Substitutions in a minibinder against a MIP18 family-like protein

The target is a MIP18 family-like domain-containing protein from Sulfolobaceae.

Target sequence: MGEDLDLIEALSHVIEPESGVPAVKLGLLRIERSEKLRIIYTPPSPFVPPILVIKVAMDIARRIQGAEVIVERYFLGKEINERIKRLGNNGSI

Starting binder sequence: SLPAAERKLSSDIEQAFAFFFEVARQAGGRTFEEQLGEPAVRSEFERLYREENEAFREFAEARRRN

Here is the predicted structure of the unmutated complex.
């Protein structure tokens, strides 16, 4: 419970760039706990330019160390997810 | 062609990752909006934005035909 509050506070700094509103406030982020902490980002529309989706995904990855970042419901989600995973495996994030 | 369009889009995605990695590395406590005050940062961001939109259009058109 207290871990979720710390996590939500950290995620509150992740801004959805088209609206300027924290992604948490827009309901765009889900937290999933299994063997690994996953942060799921759903872009606010399928038309968000990929560079802005990448910005949000990288903002999450940078702020929540050790978390797997997954972009869902986006046509480039698979490619973005593979790149983030590769950067995390190399220690670049 | 679809494979060529996919390679172009993938390349633009890689450039976006590299761009935001460098922005984060040089931030020094600044927000992204503050860094966009630097003309070089803004120019590169706008270039990538345009190239991604172009690559996305080409990819979508190629996929529709195939």
């Amino acid at each position: 419970m207290g871990e979720d509050l710390d996590l939500i506070e950290a995620l509150s700094h992740v801004i959805e760039p088209e609206s300027g509103v924290p992604a948490v406030k827009l309901g765009l982020l889900r937290i999933e706990r299994s063997e690994k902490l996953r942060i799921i980002y759903t872009p606010p529309s399928p038309f968000v330019p990929p560079i802005l989706v990448i910005k949000v995904a990288m903002d999450i990855a940078r702020r929540i160390q050790g978390a797997e970042v997954i972009v869902e419901r986006y046509f480039l989600g698979k490619e973005i997810n593979e790149r983030i995973k590769r950067l995390g495996n190399n220690g670049s994030i | 062609s679809l494979p060529a369009a996919e390679r172009k889009l993938s390349s633009d995605i890689e450039q976006a990752f590299a761009f935001f990695f460098e922005v984060a590395r040089q931030a020094g406590g600044r927000t992204f909006e503050e860094q966009l005050g630097e003309p070089a940062v803004r120019s590169e961001f706008e270039r990538l934005y345009r190239e991604e939109n172009e690559a996305f259009r080409e990819f979508a058109e190629a996929r529709r035909r195939n």

All structures and outcomes here are computed rather than measured, so real binding may differ.

Problem: Candidate 1 changes the starting binder, the current lead, from F to E at position 17 and F to W at position 56. F17, in helix 1, lies against target I54, M58, I80, R83, I84 and L87, while F56, in helix 3, meets target F75. How would these substitutions change predicted engagement with the target?

Solution: They greatly weaken predicted engagement, and no reliable binding arrangement emerges. A charge in the largely hydrophobic patch around binder F17 is a likely cause, though the bulkier tryptophan may contribute.

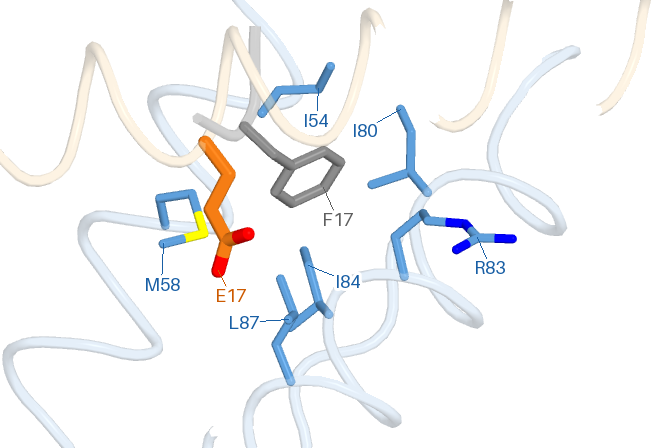
F to E at position 17, with the old side chain gray, the new one orange and target residues, including I54, M58 and I84, blue. Throughout, dashed lines are the polar contacts of just the one model drawn; the text follows the consensus of the predictions, so the two can differ.

Problem: Candidate 2 has I to L at position 13 and Y to S at position 49. I13 touches target I54, and Y49 rests on target P49 and I51. Could you say whether this is a favourable change for predicted binding?

Solution: It is predicted to be about neutral, so the current lead stays. L13 meets target R83, while S49 only grazes target P49 and I51. Either both substitutions are tolerated or their effects offset.

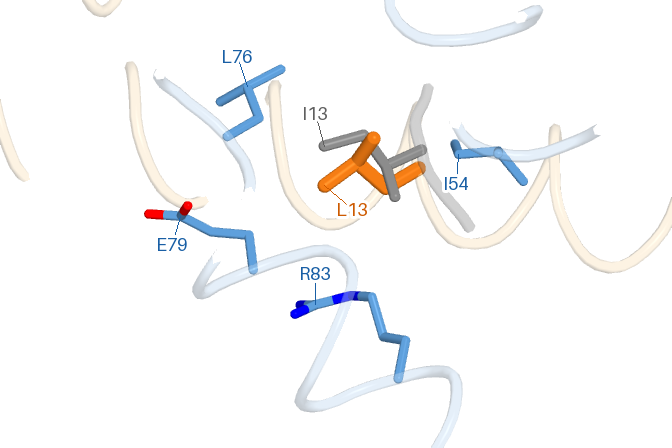
I to L at position 13, beside target I54, L76, E79 and R83.

Problem: Candidate 3 has S to W at position 10 and I to W at position 13, both in helix 1. S10 hydrogen bonds to target R83, and I13 contacts target I54. Is tighter or looser binding expected?

Solution: Much looser binding is expected, and the binder cannot be placed with confidence. Two large rings one helical turn apart may crowd the interface.

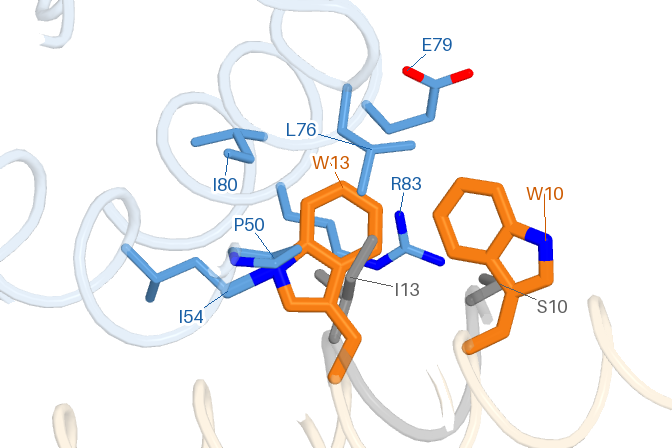
S to W at position 10 and I to W at position 13, near target I54, E79 and R83.

Problem: Candidate 4 has S to A at position 10 and I to E at position 13, replacing the same partners of target R83 and I54. How is modelled binding affected?

Solution: Very negatively, with no dependable complex predicted. Alanine cannot make the serine's hydrogen bond, and glutamate brings charge to a hydrophobic contact. Either could be responsible.

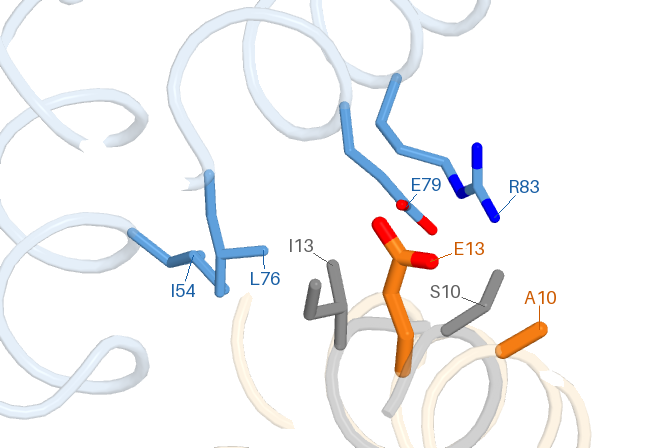
S to A at position 10 and I to E at position 13, laid onto the earlier design's pose beside target I54 and R83.

Problem: Candidate 5 has S to H at position 10 and F to M at position 56. S10 bonds to target R83, and F56 leans on target F75. In what direction, if any, would predicted binding move?

Solution: Predicted binding moves sharply upward, and this becomes the current lead. H10 touches and hydrogen bonds to target E79, while M56 reaches target F47, P50 and F75. Binder F19 also gains target I51, and binder F20 gains target I54 and M58. Flexible methionine and a new polar partnership may seat the binder better, but their contributions cannot be separated.

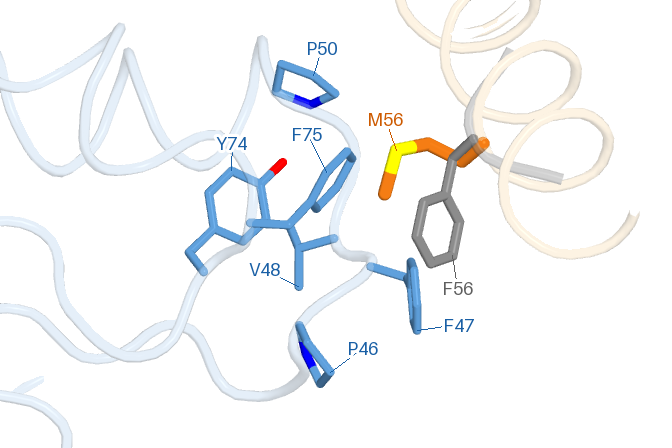
F to M at position 56 near target F47, P50 and F75, with the old binder laid onto the new pose.

Problem: Candidate 6 has F to D at position 17 and E to Y at position 33. F17 contacts target I54, M58, R83, I84 and L87, and E33, in helix 2, forms a salt bridge with target K55. How would the pair change predicted engagement?

Solution: Predicted engagement is far weaker, with no trustworthy placement. An acid again replaces the binder's ring at position 17, plausibly a costly exchange, although tyrosine also removes the charge that pairs with target K55.

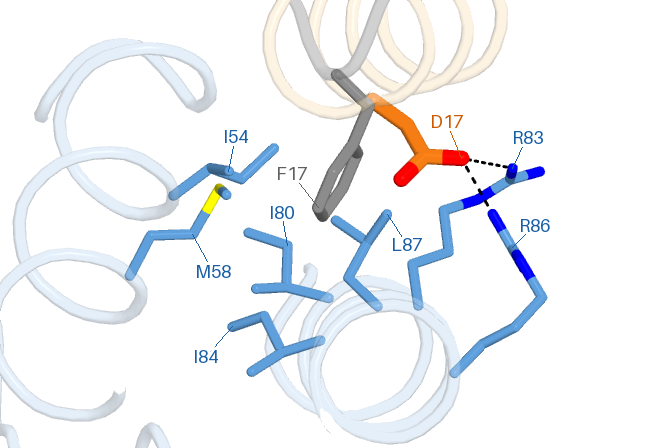
F to D at position 17, among target I54, M58, I84 and L87.

Problem: Candidate 7 has only Y to F at position 49, where the tyrosine in helix 3 touches target P49 and L52. Is this expected to favour binding?

Solution: No, the prediction is unfavourable. F49 keeps both contacts, but binder F19 loses target I51, and binder E33 loses its bridge to target K55. The local contacts do not explain why removing the hydroxyl matters, particularly since candidate 2 gets by with serine here.

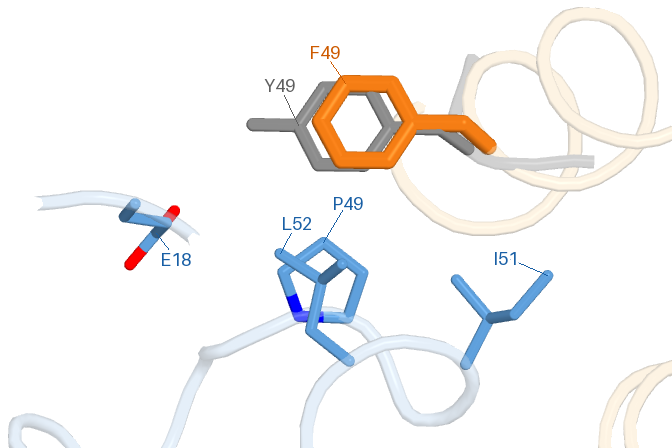
Y to F at position 49, beside target E18, P49, I51 and L52.

Problem: Candidate 8 has L to Y at position 9 and F to M at position 21, both in helix 1. L9 meets target F75, and F21 meets target L87 and S92. Tighter or looser predicted binding?

Solution: Looser, by prediction. Y9 spreads over target P50, F75 and L76, M21 keeps the old partners, and binder I13 gains target E79. However, binder F19 and E33 again part from target I51 and K55. Added contact in one place may come at the expense of fit elsewhere.

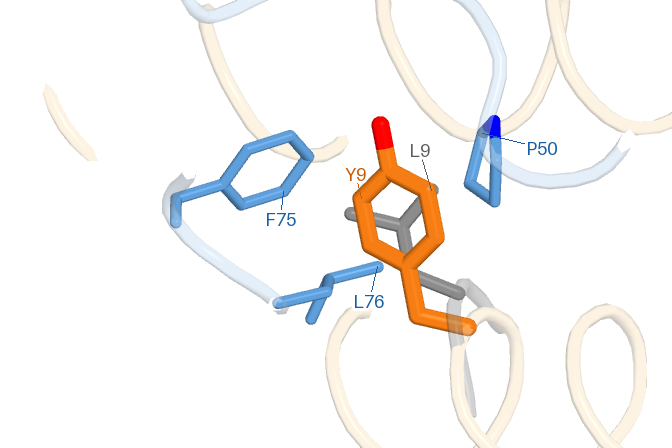
L to Y at position 9, with target P50, F75 and L76.

Problem: Candidate 9 has only F to R at position 59, in helix 3, where the ring sits against target F75. How is predicted binding affected?

Solution: Predicted binding improves, making this the current lead. R59 still touches target F75, and binder F32 gains target M58, D59 and R62, although binder F19 and F20 lose target I51 and I54, respectively. Arginine may suit this site because it can lie along a ring while keeping its charge in water.

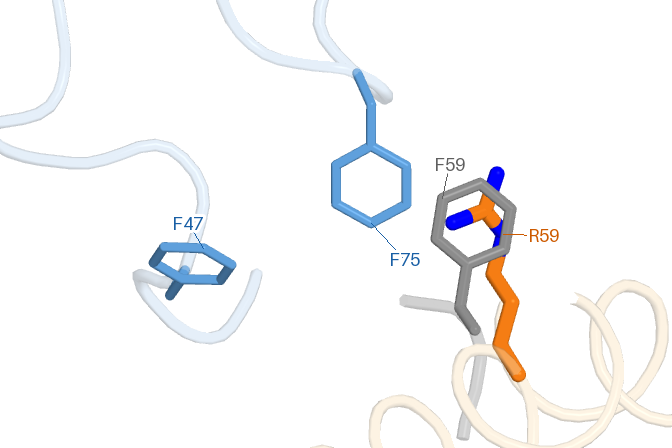
F to R at position 59, next to target F47 and F75.

Problem: Candidate 10 has E to Q at position 33 and R to L at position 59. E33 touches target I15, pairs with target K55 and lies near the like-charged target D59. Binder R59 contacts target F75. Which way, if any, would modelled binding move?

Solution: Modelled binding moves steeply downward. Neither new residue holds a lasting target contact, binder I13 loses target P50, and binder F32 loses target M58 and D59. One or both of the removed charges probably help position the binder.

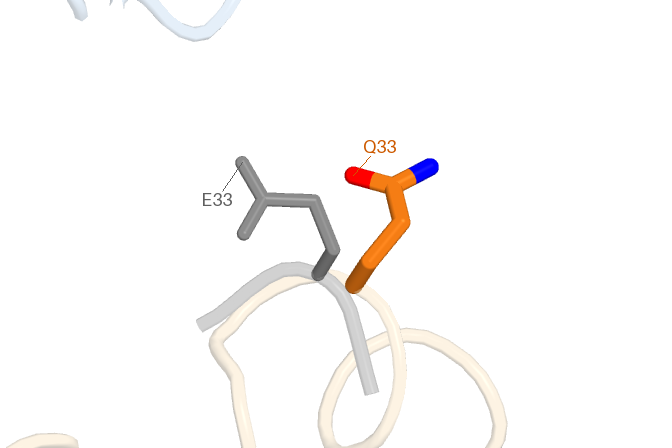
E to Q at position 33, with the old binder laid onto the new pose and no target residue near enough to draw.

Problem: Candidate 11 has R to Y at position 30 and Y to I at position 49. R30, in a loop, just brushes target R62, while Y49 covers target P49, I51 and L52. How would predicted engagement change?

Solution: It weakens greatly, and the predicted placement is uncertain. Isoleucine, branched near the backbone, may fit poorly where the flat ring lies, but the loop substitution could also be at fault.

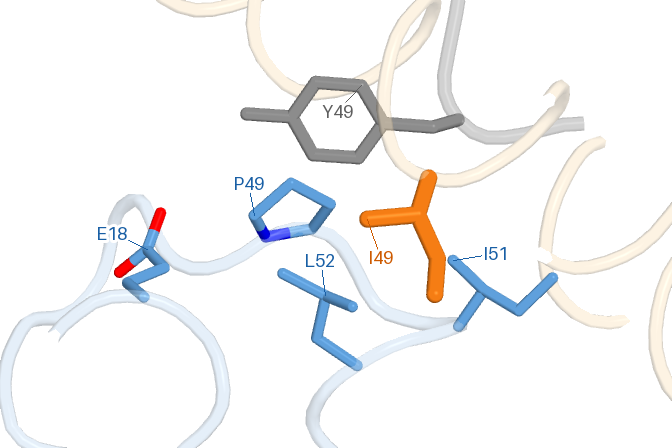
Y to I at position 49, near target P49, I51 and L52.

Problem: Candidate 12 has F to V at position 17 and Y to V at position 49. F17 fills the patch around target I54, M58 and I84, and Y49 lies on target P49, I51 and L52. Would you expect a favourable change?

Solution: No, it is predicted to be strongly unfavourable, with no convincing complex. Valine is hydrophobic but short, suggesting that hydrophobicity alone is insufficient at one or both sites. It also favours helices only weakly.

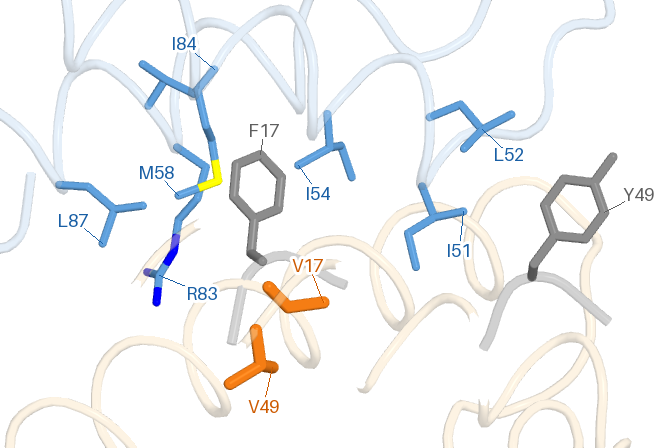
F to V at position 17 and Y to V at position 49, with target I51, L52, I54, M58 and I84.

Problem: Candidate 13 has A to Y at position 27 and F to L at position 32. A27, in helix 1, skims target R62, while F32, in helix 2, contacts target K55, M58, D59 and R62. Tighter or looser in the prediction?

Solution: Far looser, with no settled arrangement predicted. Tyrosine may need more room than alanine leaves, or leucine may fail to cover the surface that the ring spans.

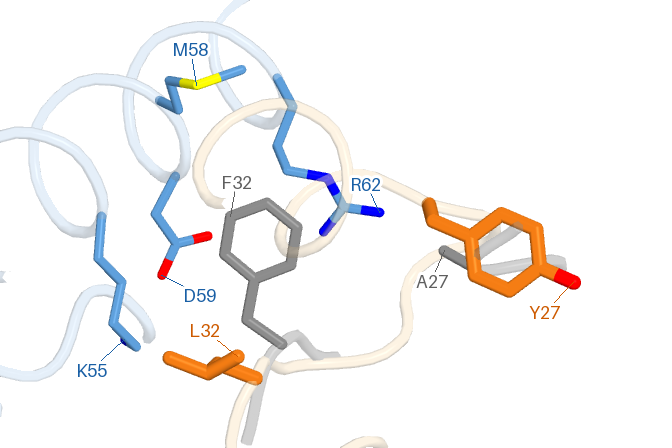
A to Y at position 27 and F to L at position 32, laid onto the earlier design's pose by target K55, M58, D59 and R62.

Problem: Candidate 14 has F to G at position 20 and F to Y at position 45. F20, in helix 1, touches target I51, K55 and M58, and F45, in helix 3, touches target I51 and L52. How is computed binding affected?

Solution: Computed binding suffers badly, and the binder's placement is unreliable. Glycine removes a packing surface and tends to destabilise helices, while tyrosine may push a hydroxyl into a nonpolar contact.

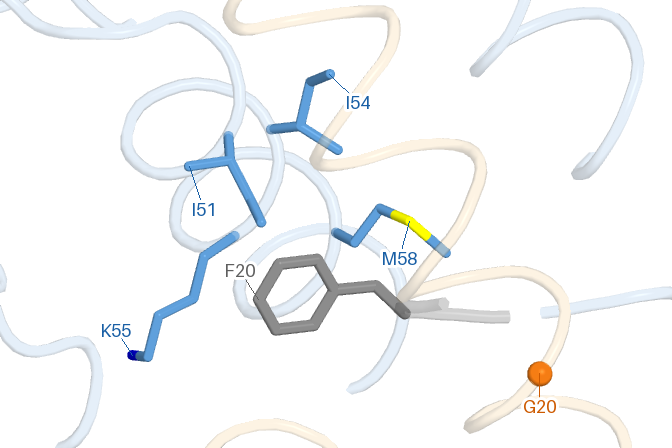
F to G at position 20, laid onto the earlier design's pose against target I51, I54, K55 and M58.

Problem: Candidate 15 has F to I at position 21 and M to V at position 56. F21 touches target S92, and M56 contacts target F47, P49, P50 and F75. In what direction, if any, would predicted binding go?

Solution: Predicted binding goes upward, and both substitutions join the current lead. I21 rests on target L87, while V56 only brushes the methionine's former partners. The aliphatic contact with target L87 may help, but the contacts do not clearly explain the gain.

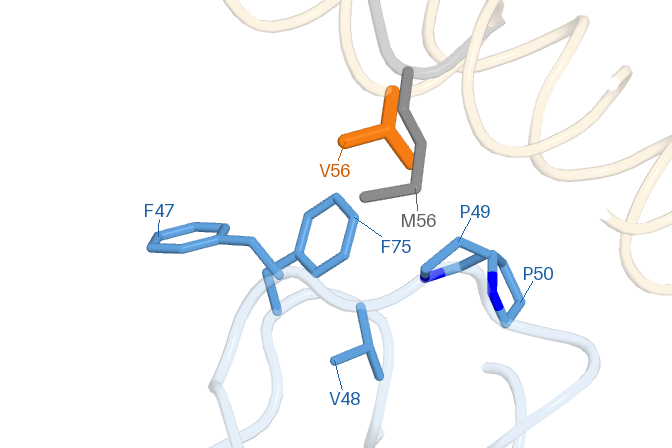
M to V at position 56, beside target F47, P49, P50 and F75.

Problem: Candidate 16 has E to A at position 33 and N to D at position 53. E33 touches target I15 and bridges to target K55, close to target D59. N53, in helix 3, meets target P49. How would these substitutions alter predicted engagement?

Solution: Predicted engagement falls severely, leaving no credible placement. The missing salt bridge or a new charge beside target P49 could explain it. Candidates 6 and 10 also replace binder E33 and fare poorly, though none isolates it.

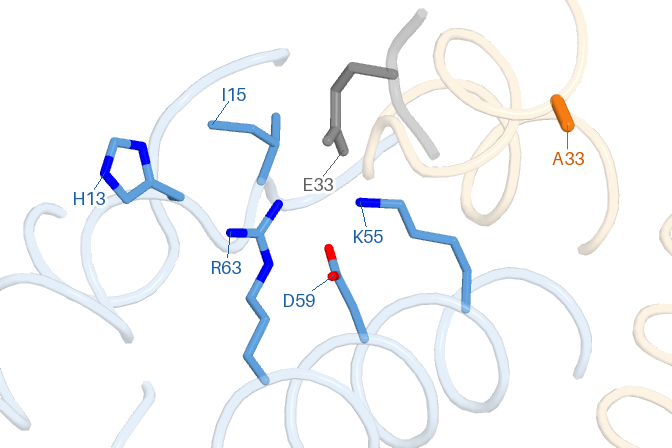
E to A at position 33, laid onto the earlier design's pose near target I15, K55 and D59.

Problem: Candidate 17 has E to D at position 14 and E to L at position 52. E14, in helix 1, forms a salt bridge with target R83. E52, in helix 3, touches target P49, P50 and I51 and hydrogen bonds to that isoleucine's backbone. Could you say whether this favours predicted binding?

Solution: Yes, the prediction is favourable, and this becomes the current lead. D14 pairs with target R83 and R86, and binder L52 lies on target P50 and I51. Binder R59 gains a salt bridge to target E79, which loses its hydrogen bond to binder H10 and now sits near the like-charged binder E6. Binder I13 trades target P50 and L76 for R83. Better charge pairing, a better nonpolar match or both may outweigh the lost hydrogen bonds.

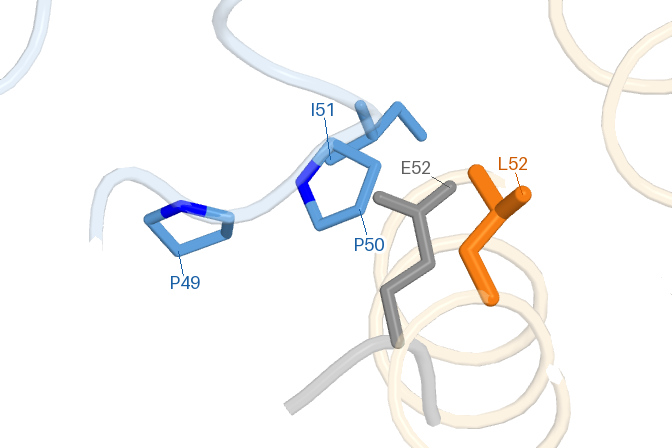
E to L at position 52, against target P49, P50 and I51.

Candidate 17 is the best design overall, with a confidently modelled interface and far better predicted binding than the start. It carries H10, D14, I21, L52, V56 and R59.

Final binder sequence: SLPAAERKLHSDIDQAFAFFIEVARQAGGRTFEEQLGEPAVRSEFERLYRELNEAVRERAEARRRN

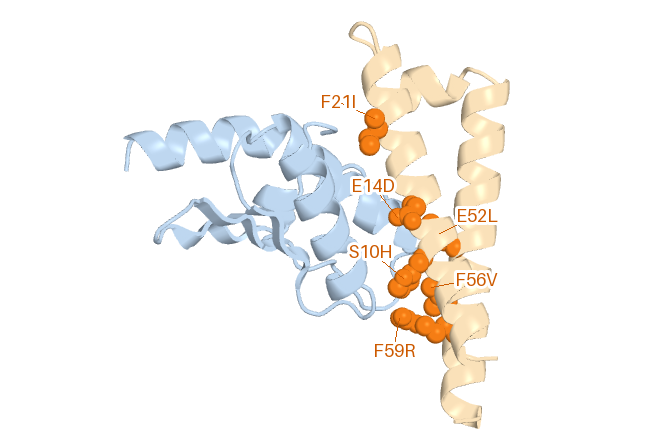
The whole final complex, with the target pale blue, the binder pale orange and side chains that differ from the start as orange spheres.

The predictions favour a hydrophobic centre, with binder F17 and F20 covering the target's helical surface around I54 and M58, and binder F32 against target K55. Binder F45, L48, Y49 and L52 surround target I51, and tyrosine is preferred to phenylalanine at binder position 49. Smaller hydrophobic residues suffice at binder positions 21 and 56, facing target L87 and F75.

Around that centre, the predictions favour complementary charges: an acid at binder position 14 for target R83 and R86, and arginine at binder position 59 near target E79. Binder E33 also seems worth keeping, although its bridge to target K55 is not seen in the final complex. They argue against acids or valine at binder position 17, glycine at 20, and tryptophan or glutamate at 13, with the caution that each of these comes paired with another substitution.